Substitutions in a minibinder against a Flavobacteriaceae ribonuclease P protein

The binder covers a stretch of the ribonuclease P protein component from Flavobacteriaceae that runs from a helix near the N terminus, across the face of a β-sheet, to a loop and the helix that follows it. All structures and outcomes described here are computed, and none rests on a binding measurement.

The target sequence is MNQKFGKKDRLKSKKIIDRLFIEGKSVKSYPLKLVYVPEDNSDETGLNTAVSVPKKLVKTAVQRNRIKRLMREVFRKNKYLVINQLTSSYAFMFIYISRDEISYEQLEKSMIKVLEKFNDQHKAAEKVQ

The starting minibinder, 63 residues long, is GMSLAEFKAMMARKIASAKAQKAARGLPSDPEFFAIIYMIYYIYWDNEERELNGLPPSDPDDQ

This is the structural model for those sequences.
Amino acid sequence: MNQKFGKKDRLKSKKIIDRLFIEGKSVKSYPLKLVYVPEDNSDETGLNTAVSVPKKLVKTAVQRNRIKRLMREVFRKNKYLVINQLTSSYAFMFIYISRDEISYEQLEKSMIKVLEKFNDQHKAAEKVQ
Amino acid sequence: GMSLAEFKAMMARKIASAKAQKAARGLPSDPEFFAIIYMIYYIYWDNEERELNGLPPSDPDDQ
């Protein structure tokens, strides 16, 4: 779910993006890619989420907004798959990587798979640390 | 405000630094990943410039 950002929130978001370059990881299940990084100044376990639909892939604002709403709704329904297993806070960025429109059902299948991949990948990375 | 040329120069430095840090840690560099992070930075930079100039965001949901 895309959060509303004020001035302080935009500064926090830039710091998170800087960390994405160095510490960021991703998982993919077409047409979704999830890019994530641990939050380094959060005292609580949780998720900050955002969605992005690139203009170069989906040309009209109407189509991009529809896909963003679907992505937020599908994540909200399925975030329980990850929330209960977290041991730290994460920033999530979901990115739509297709030119085509998608049904709710198809997007949900991909969301579930990408969240399962996140669970497997982040637990392995935390254990190695 | 930052100009587009300044933004591109900053991003080149960030990418070079990230590649060096990953190499020092024995981690792979993924060009697709860097391209995605570049796109995210561009969206935030463009919206910040629009806000400073009193313009609406380029995409209503990219607040």
């Amino acid at each position: 779910m895309n959060q509303k950002f004020g001035k302080k929130d935009r500064l926090k978001s830039k710091k998170i993006i800087d960390r994405l370059f160095i510490e960021g990881k991703s998982v993919k299940s077409y047409p979704l890619k999830l890019v994530y990084v641990p939050e380094d100044n959060s005292d609580e376990t949780g998720l900050n989420t955002a969605v992005s639909v690139p203009k170069k892939l989906v040309k009209t604002a109407v189509q991009r907004n529809r896909i963003k709403r679907l992505m937020r709704e599908v994540f909200r329904k399925n975030k329980y798959l990850v929330i209960n297993q977290l041991t730290s806070s994460y920033a999530f960025m979901f990115i739509y990587i297709s030119r085509d429109e998608i049904s709710y059902e198809q997007l949900e299948k991909s969301m579930i798979k990408v969240l399962e991949k996140f669970n497997d990948q982040h637990k392995a990375a935390e254990k190695v640390q | 405000g930052m100009s587009l040329a300044e933004f591109k120069a900053m991003m080149a430095r960030k990418i070079a630094s990230a590649k060096a840090q990953k190499a020092a840690r024995g981690l792979p560099s993924d060009p697709e990943f860097f391209a995605i992070i570049y796109m995210i930075y561009y969206i935030y930079w463009d919206n910040e410039e629009r806000e400073l100039n009193g313009l609406p965001p380029s995409d209503p949901d990219d607040q």

Each design makes one substitution in the incumbent, the best design so far, and is compared with it.

The first design, I40G, removes a branched hydrophobic side chain from the binder's second helix. The starting binder cannot be placed reliably on the target, so the partners of its residues are unknown. I40G comes out behind in the prediction, and its placement is also uncertain. Loss of hydrophobic surface is a plausible cause, and glycine also tends to destabilize helices.

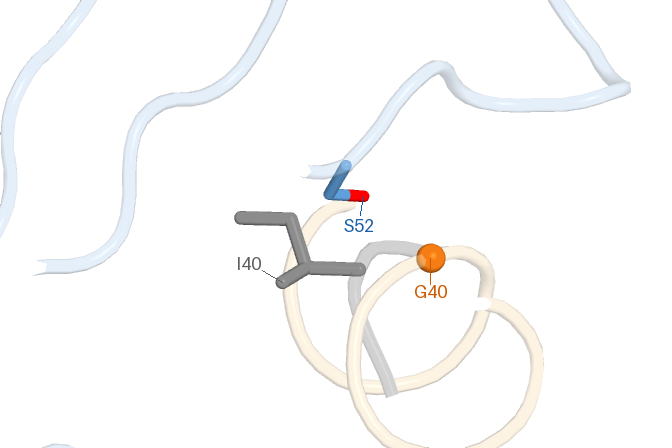
Binder substitution I40G near target S52, with the old binder laid onto the new pose, the old side chain in gray, the new residue in orange and the target in blue. Throughout, dashed lines are the polar contacts of just the one model drawn; only those that persist from model to model count as bonds in the text.

E32Q replaces an acid in the same helix with its neutral amide. It is predicted to weaken binding. No dependable binding mode emerges, so contacts cannot explain the result.

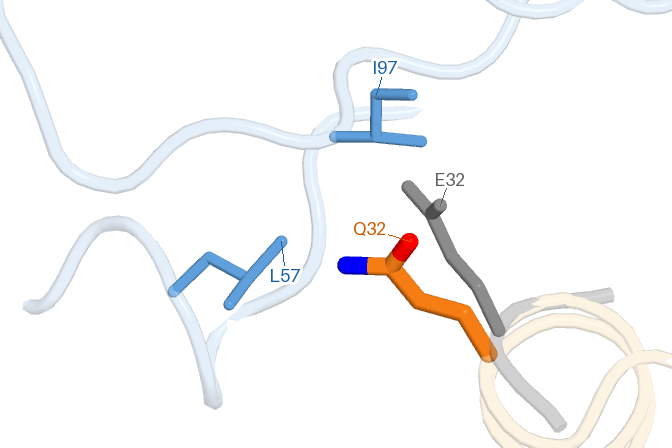
Binder substitution E32Q with target L57 and I97, the old binder laid onto the new pose.

F33W enlarges the binder's neighboring aromatic residue. The prediction is about unchanged, and the complex remains too uncertain to assign partners to the indole.

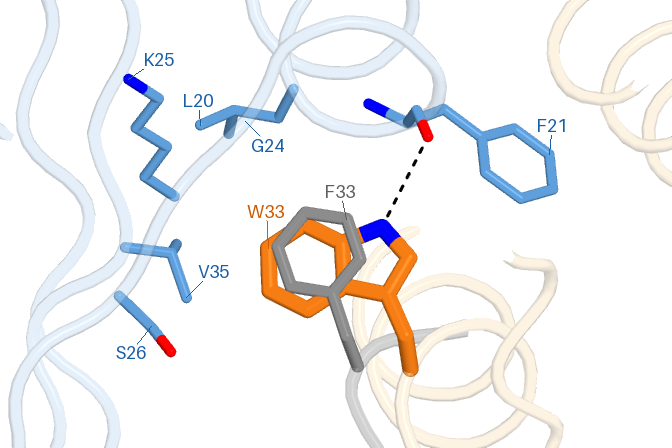
Binder substitution F33W with target residues including L20, F21 and V35.

S58K puts a positive charge in the binder's C-terminal loop. This design finishes level with the incumbent, again without a trustworthy position on the target.

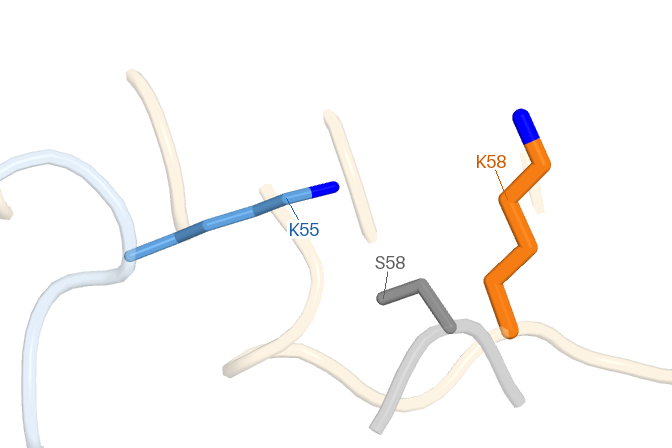
Binder substitution S58K with target K55.

E32P exchanges the binder's glutamate for proline, and the result is a poorer predicted binder. Proline constrains the backbone, but the uncertain model leaves the cause open. The starting design remains the incumbent.

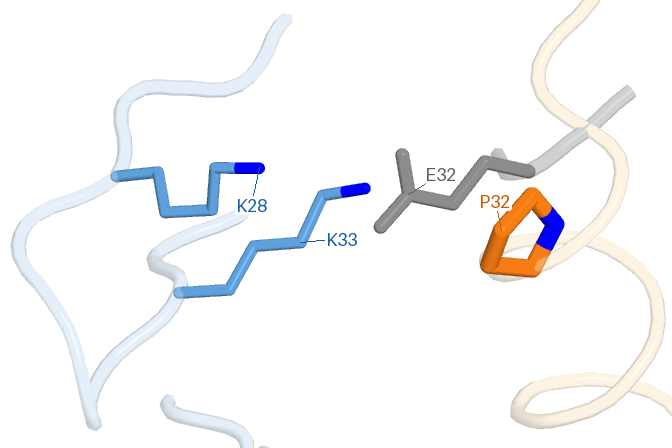
Binder substitution E32P with target K28 and K33.

I43D replaces a second-helix isoleucine, whose partners are likewise unknown, with a short acid. It comes out far ahead in the prediction and becomes the incumbent. The binder now takes a defined position, in which its D43 lies against target P54 and K55 and hydrogen bonds to the K55 backbone. A carboxylate can accept a hydrogen bond where isoleucine cannot, and it complements this lysine-rich loop, so it probably anchors the helix.

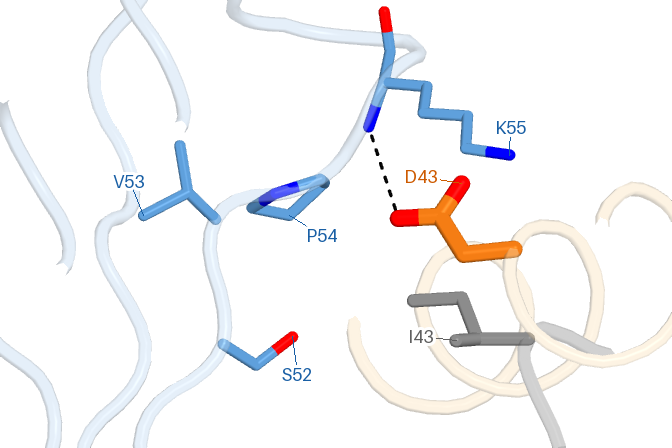
Binder substitution I43D with target S52, V53, P54 and K55.

F34Y adds a hydroxyl to a binder ring that rests on target F21. Predicted binding is essentially the same. The tyrosine keeps that contact and gains no other, suggesting that the ring does the work.

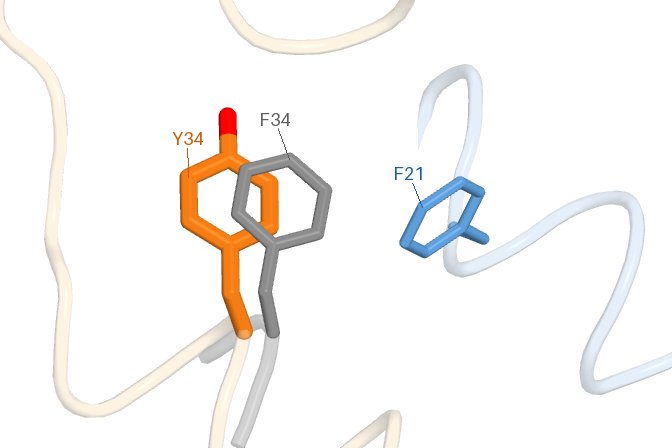
Binder substitution F34Y with target F21.

D62T alters a residue of the binder's C-terminal loop that forms a salt bridge with target R72. The design comes out neither ahead nor behind in the prediction. Threonine only grazes target N65 and K68, so the lost ion pair appears to contribute little.

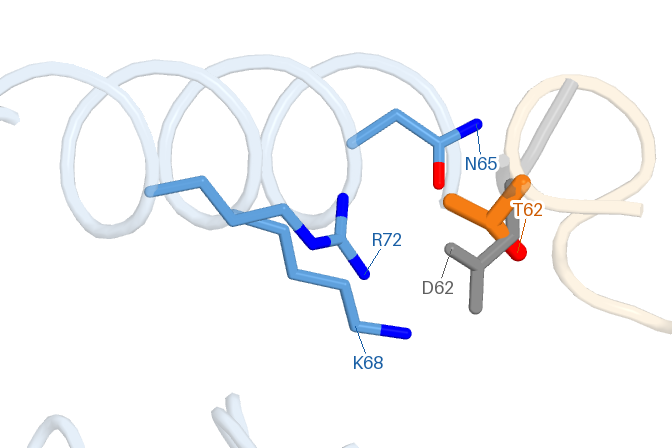
Binder substitution D62T with target N65, K68 and R72.

Y42E puts an acid in place of a second-helix tyrosine that lies along target K56. The prediction hardly moves. The glutamate forms a salt bridge with K56, and binder S58 meets target K55, but binder D43 loses touch with target P54 and binder N47 loses its hydrogen bond to K55. These gains and losses may cancel.

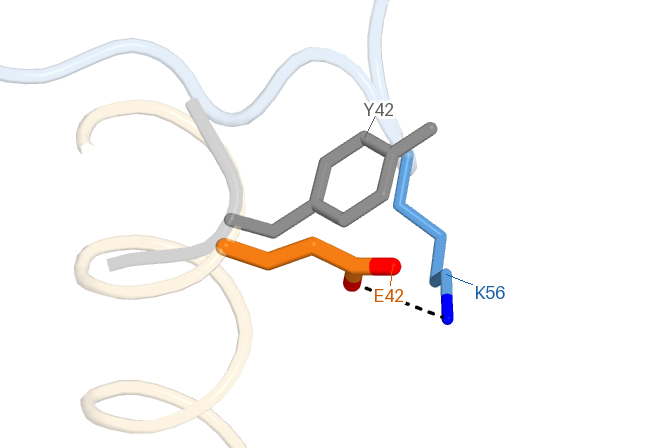
Binder substitution Y42E with target K56.

I40E introduces a charge where the binder's isoleucine nestles among target I17, M93 and I95. It is predicted to weaken binding, and the incumbent stays. The glutamate keeps these neighbors and adds a hydrogen bond to target S52. Elsewhere, binder Y41 and S58 gain contacts with target D18 and K55, respectively, while binder D43 and Y44 lose theirs with target P54 and S13. The hydrogen bond probably fails to repay the cost of moving a carboxylate from water onto a nonpolar patch. Together with I40G, this points to a need for a hydrophobic side chain here.

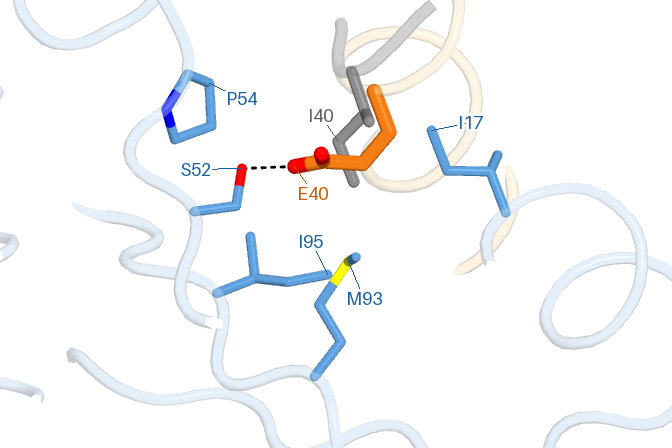
Binder substitution I40E with target I17, S52, P54, M93 and I95.

K22R changes a lysine in the binder's first helix that hydrogen bonds to the backbone of target I22. The design is a better predicted binder, and K22R is carried forward with I43D. The arginine lies against I22 and hydrogen bonds to the backbone of target F21 and G24, at the end of a target helix. Binder R25 also reaches target E23, and binder L27 reaches target E23 and K25. Since the charge is unchanged, the gain likely comes from the broad guanidinium group, which can span the carbonyls exposed at a helix end.

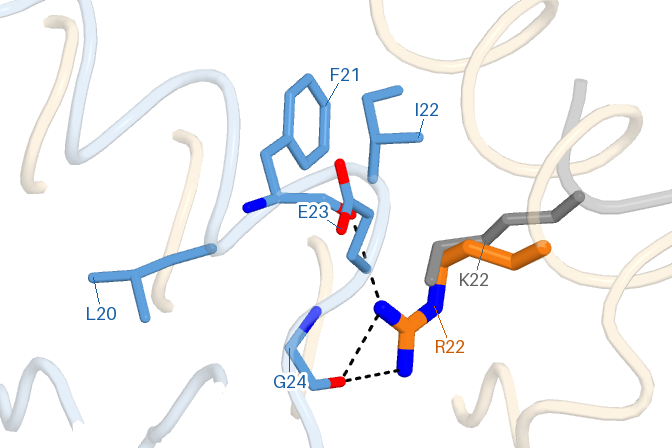
Binder substitution K22R with target L20, F21, I22, E23 and G24.

I37F places an aromatic ring at a second-helix position where isoleucine touches only target F21. It is predicted to strengthen binding and joins the incumbent. The phenylalanine contacts target I17, L20, F21 and V35, and seems to fill a hydrophobic space between helix and sheet that the shorter side chain leaves open. Binder R25 also gains a salt bridge with target E23, and binder E32 settles against target K28, while binder I15 parts from target F21.

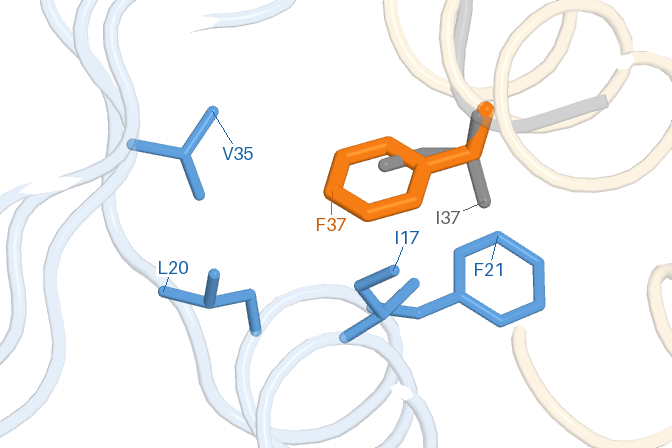
Binder substitution I37F with target I17, L20, F21 and V35.

Y42E is next made in this newer incumbent, whose tyrosine still leans on target K56. The two designs are about even in the prediction. The salt bridge to K56 forms again, as does the contact of binder S58 with target K55, while binder N47 loses its hydrogen bond to K55 and binder E32 its packing against target K28. Either a ring or an acid apparently serves beside K56, and the tyrosine is retained.

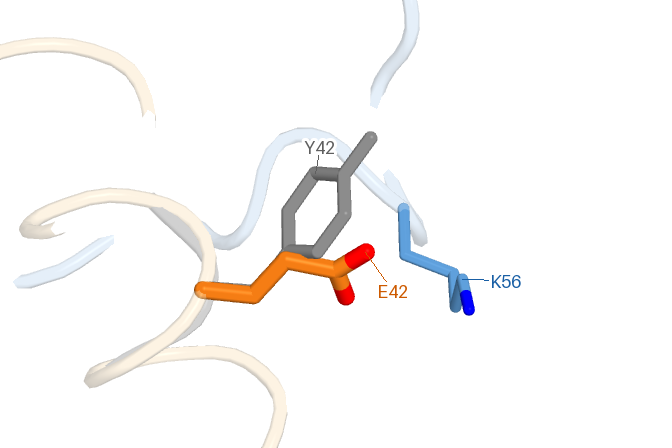
Binder substitution Y42E with target K56.

D61E lengthens an acid in the binder's C-terminal loop that just brushes target N65. Predicted binding is little changed. The glutamate rests against N65 and forms a salt bridge with target R69, and binder Y41 gains a contact with target K14. Ion pairs made from a chain end may bring little because water competes for them and the loop must give up mobility.

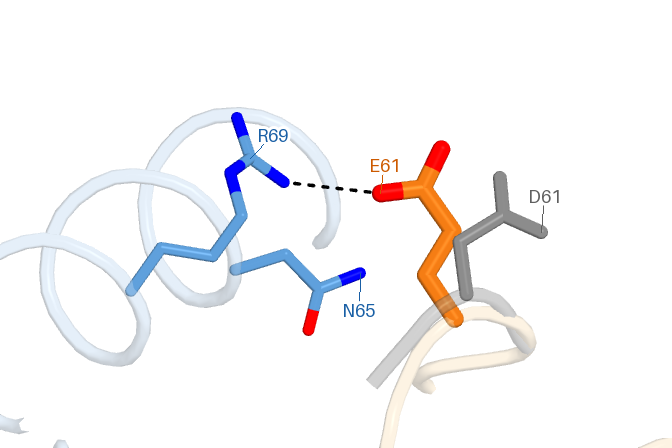
Binder substitution D61E with target N65 and R69.

Q63D adds an acidic side chain at the binder's terminal residue, which has no lasting contact with the target. The substitution is neutral in the prediction. Aspartate finds no stable partner either, and the salt bridge between binder R25 and target E23 disappears without evident cost.

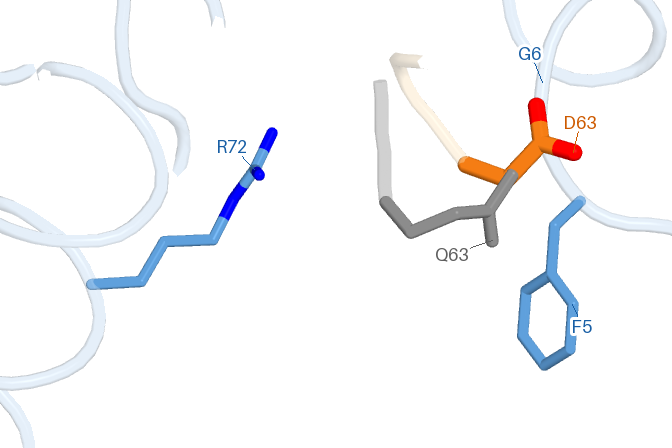
Binder substitution Q63D with target F5, G6 and R72.

E32S removes a binder glutamate that now lies against target K28 and forms salt bridges with target K28 and K33. The design comes out about level in the prediction and is not kept. Serine makes only a glancing contact with K33, so these bridges seem dispensable in this background. The contacts do not explain why glutamine and proline fall behind in the starting background.

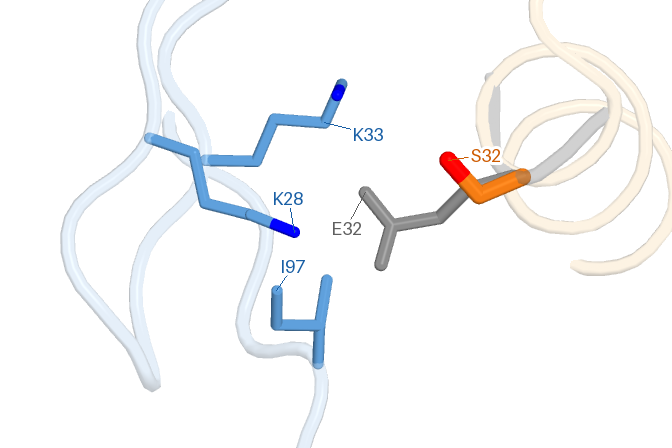
Binder substitution E32S with target K28, K33 and I97.

The best design overall carries K22R, I37F and I43D. It is a far better predicted binder than the start, with a confidently modelled interface. Its sequence is GMSLAEFKAMMARKIASAKAQRAARGLPSDPEFFAIFYMIYYDYWDNEERELNGLPPSDPDDQ

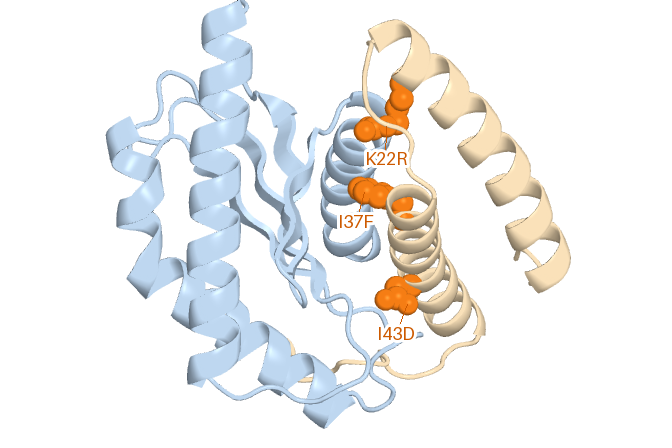
The whole final complex, with the target in pale blue, the binder in pale orange and the side chains that differ from the start as orange spheres.

Against this target, the predictions favor a helix with a hydrophobic center, flanked by side chains that hydrogen bond to the target backbone. The largest gain comes from aspartate at binder position 43, which meets the backbone of target K55. On the other side, arginine at binder position 22 suits the backbone of target F21 and G24 better than lysine does. Between them, binder position 37 favors an aromatic ring that reaches target I17, L20, F21 and V35, and position 40 favors a hydrophobic side chain such as isoleucine against target I17 and I95.

The predictions argue against isoleucine at binder position 43, glycine or glutamate at 40 and, at least in the starting background, glutamine or proline at 32. Although the target is rich in lysine and arginine, adding or removing salt bridges at binder positions 32, 42, 61 and 62 leaves predicted binding about the same once the binder is seated. Backbone hydrogen bonds and close hydrophobic fit appear to count for more than extra charge pairing.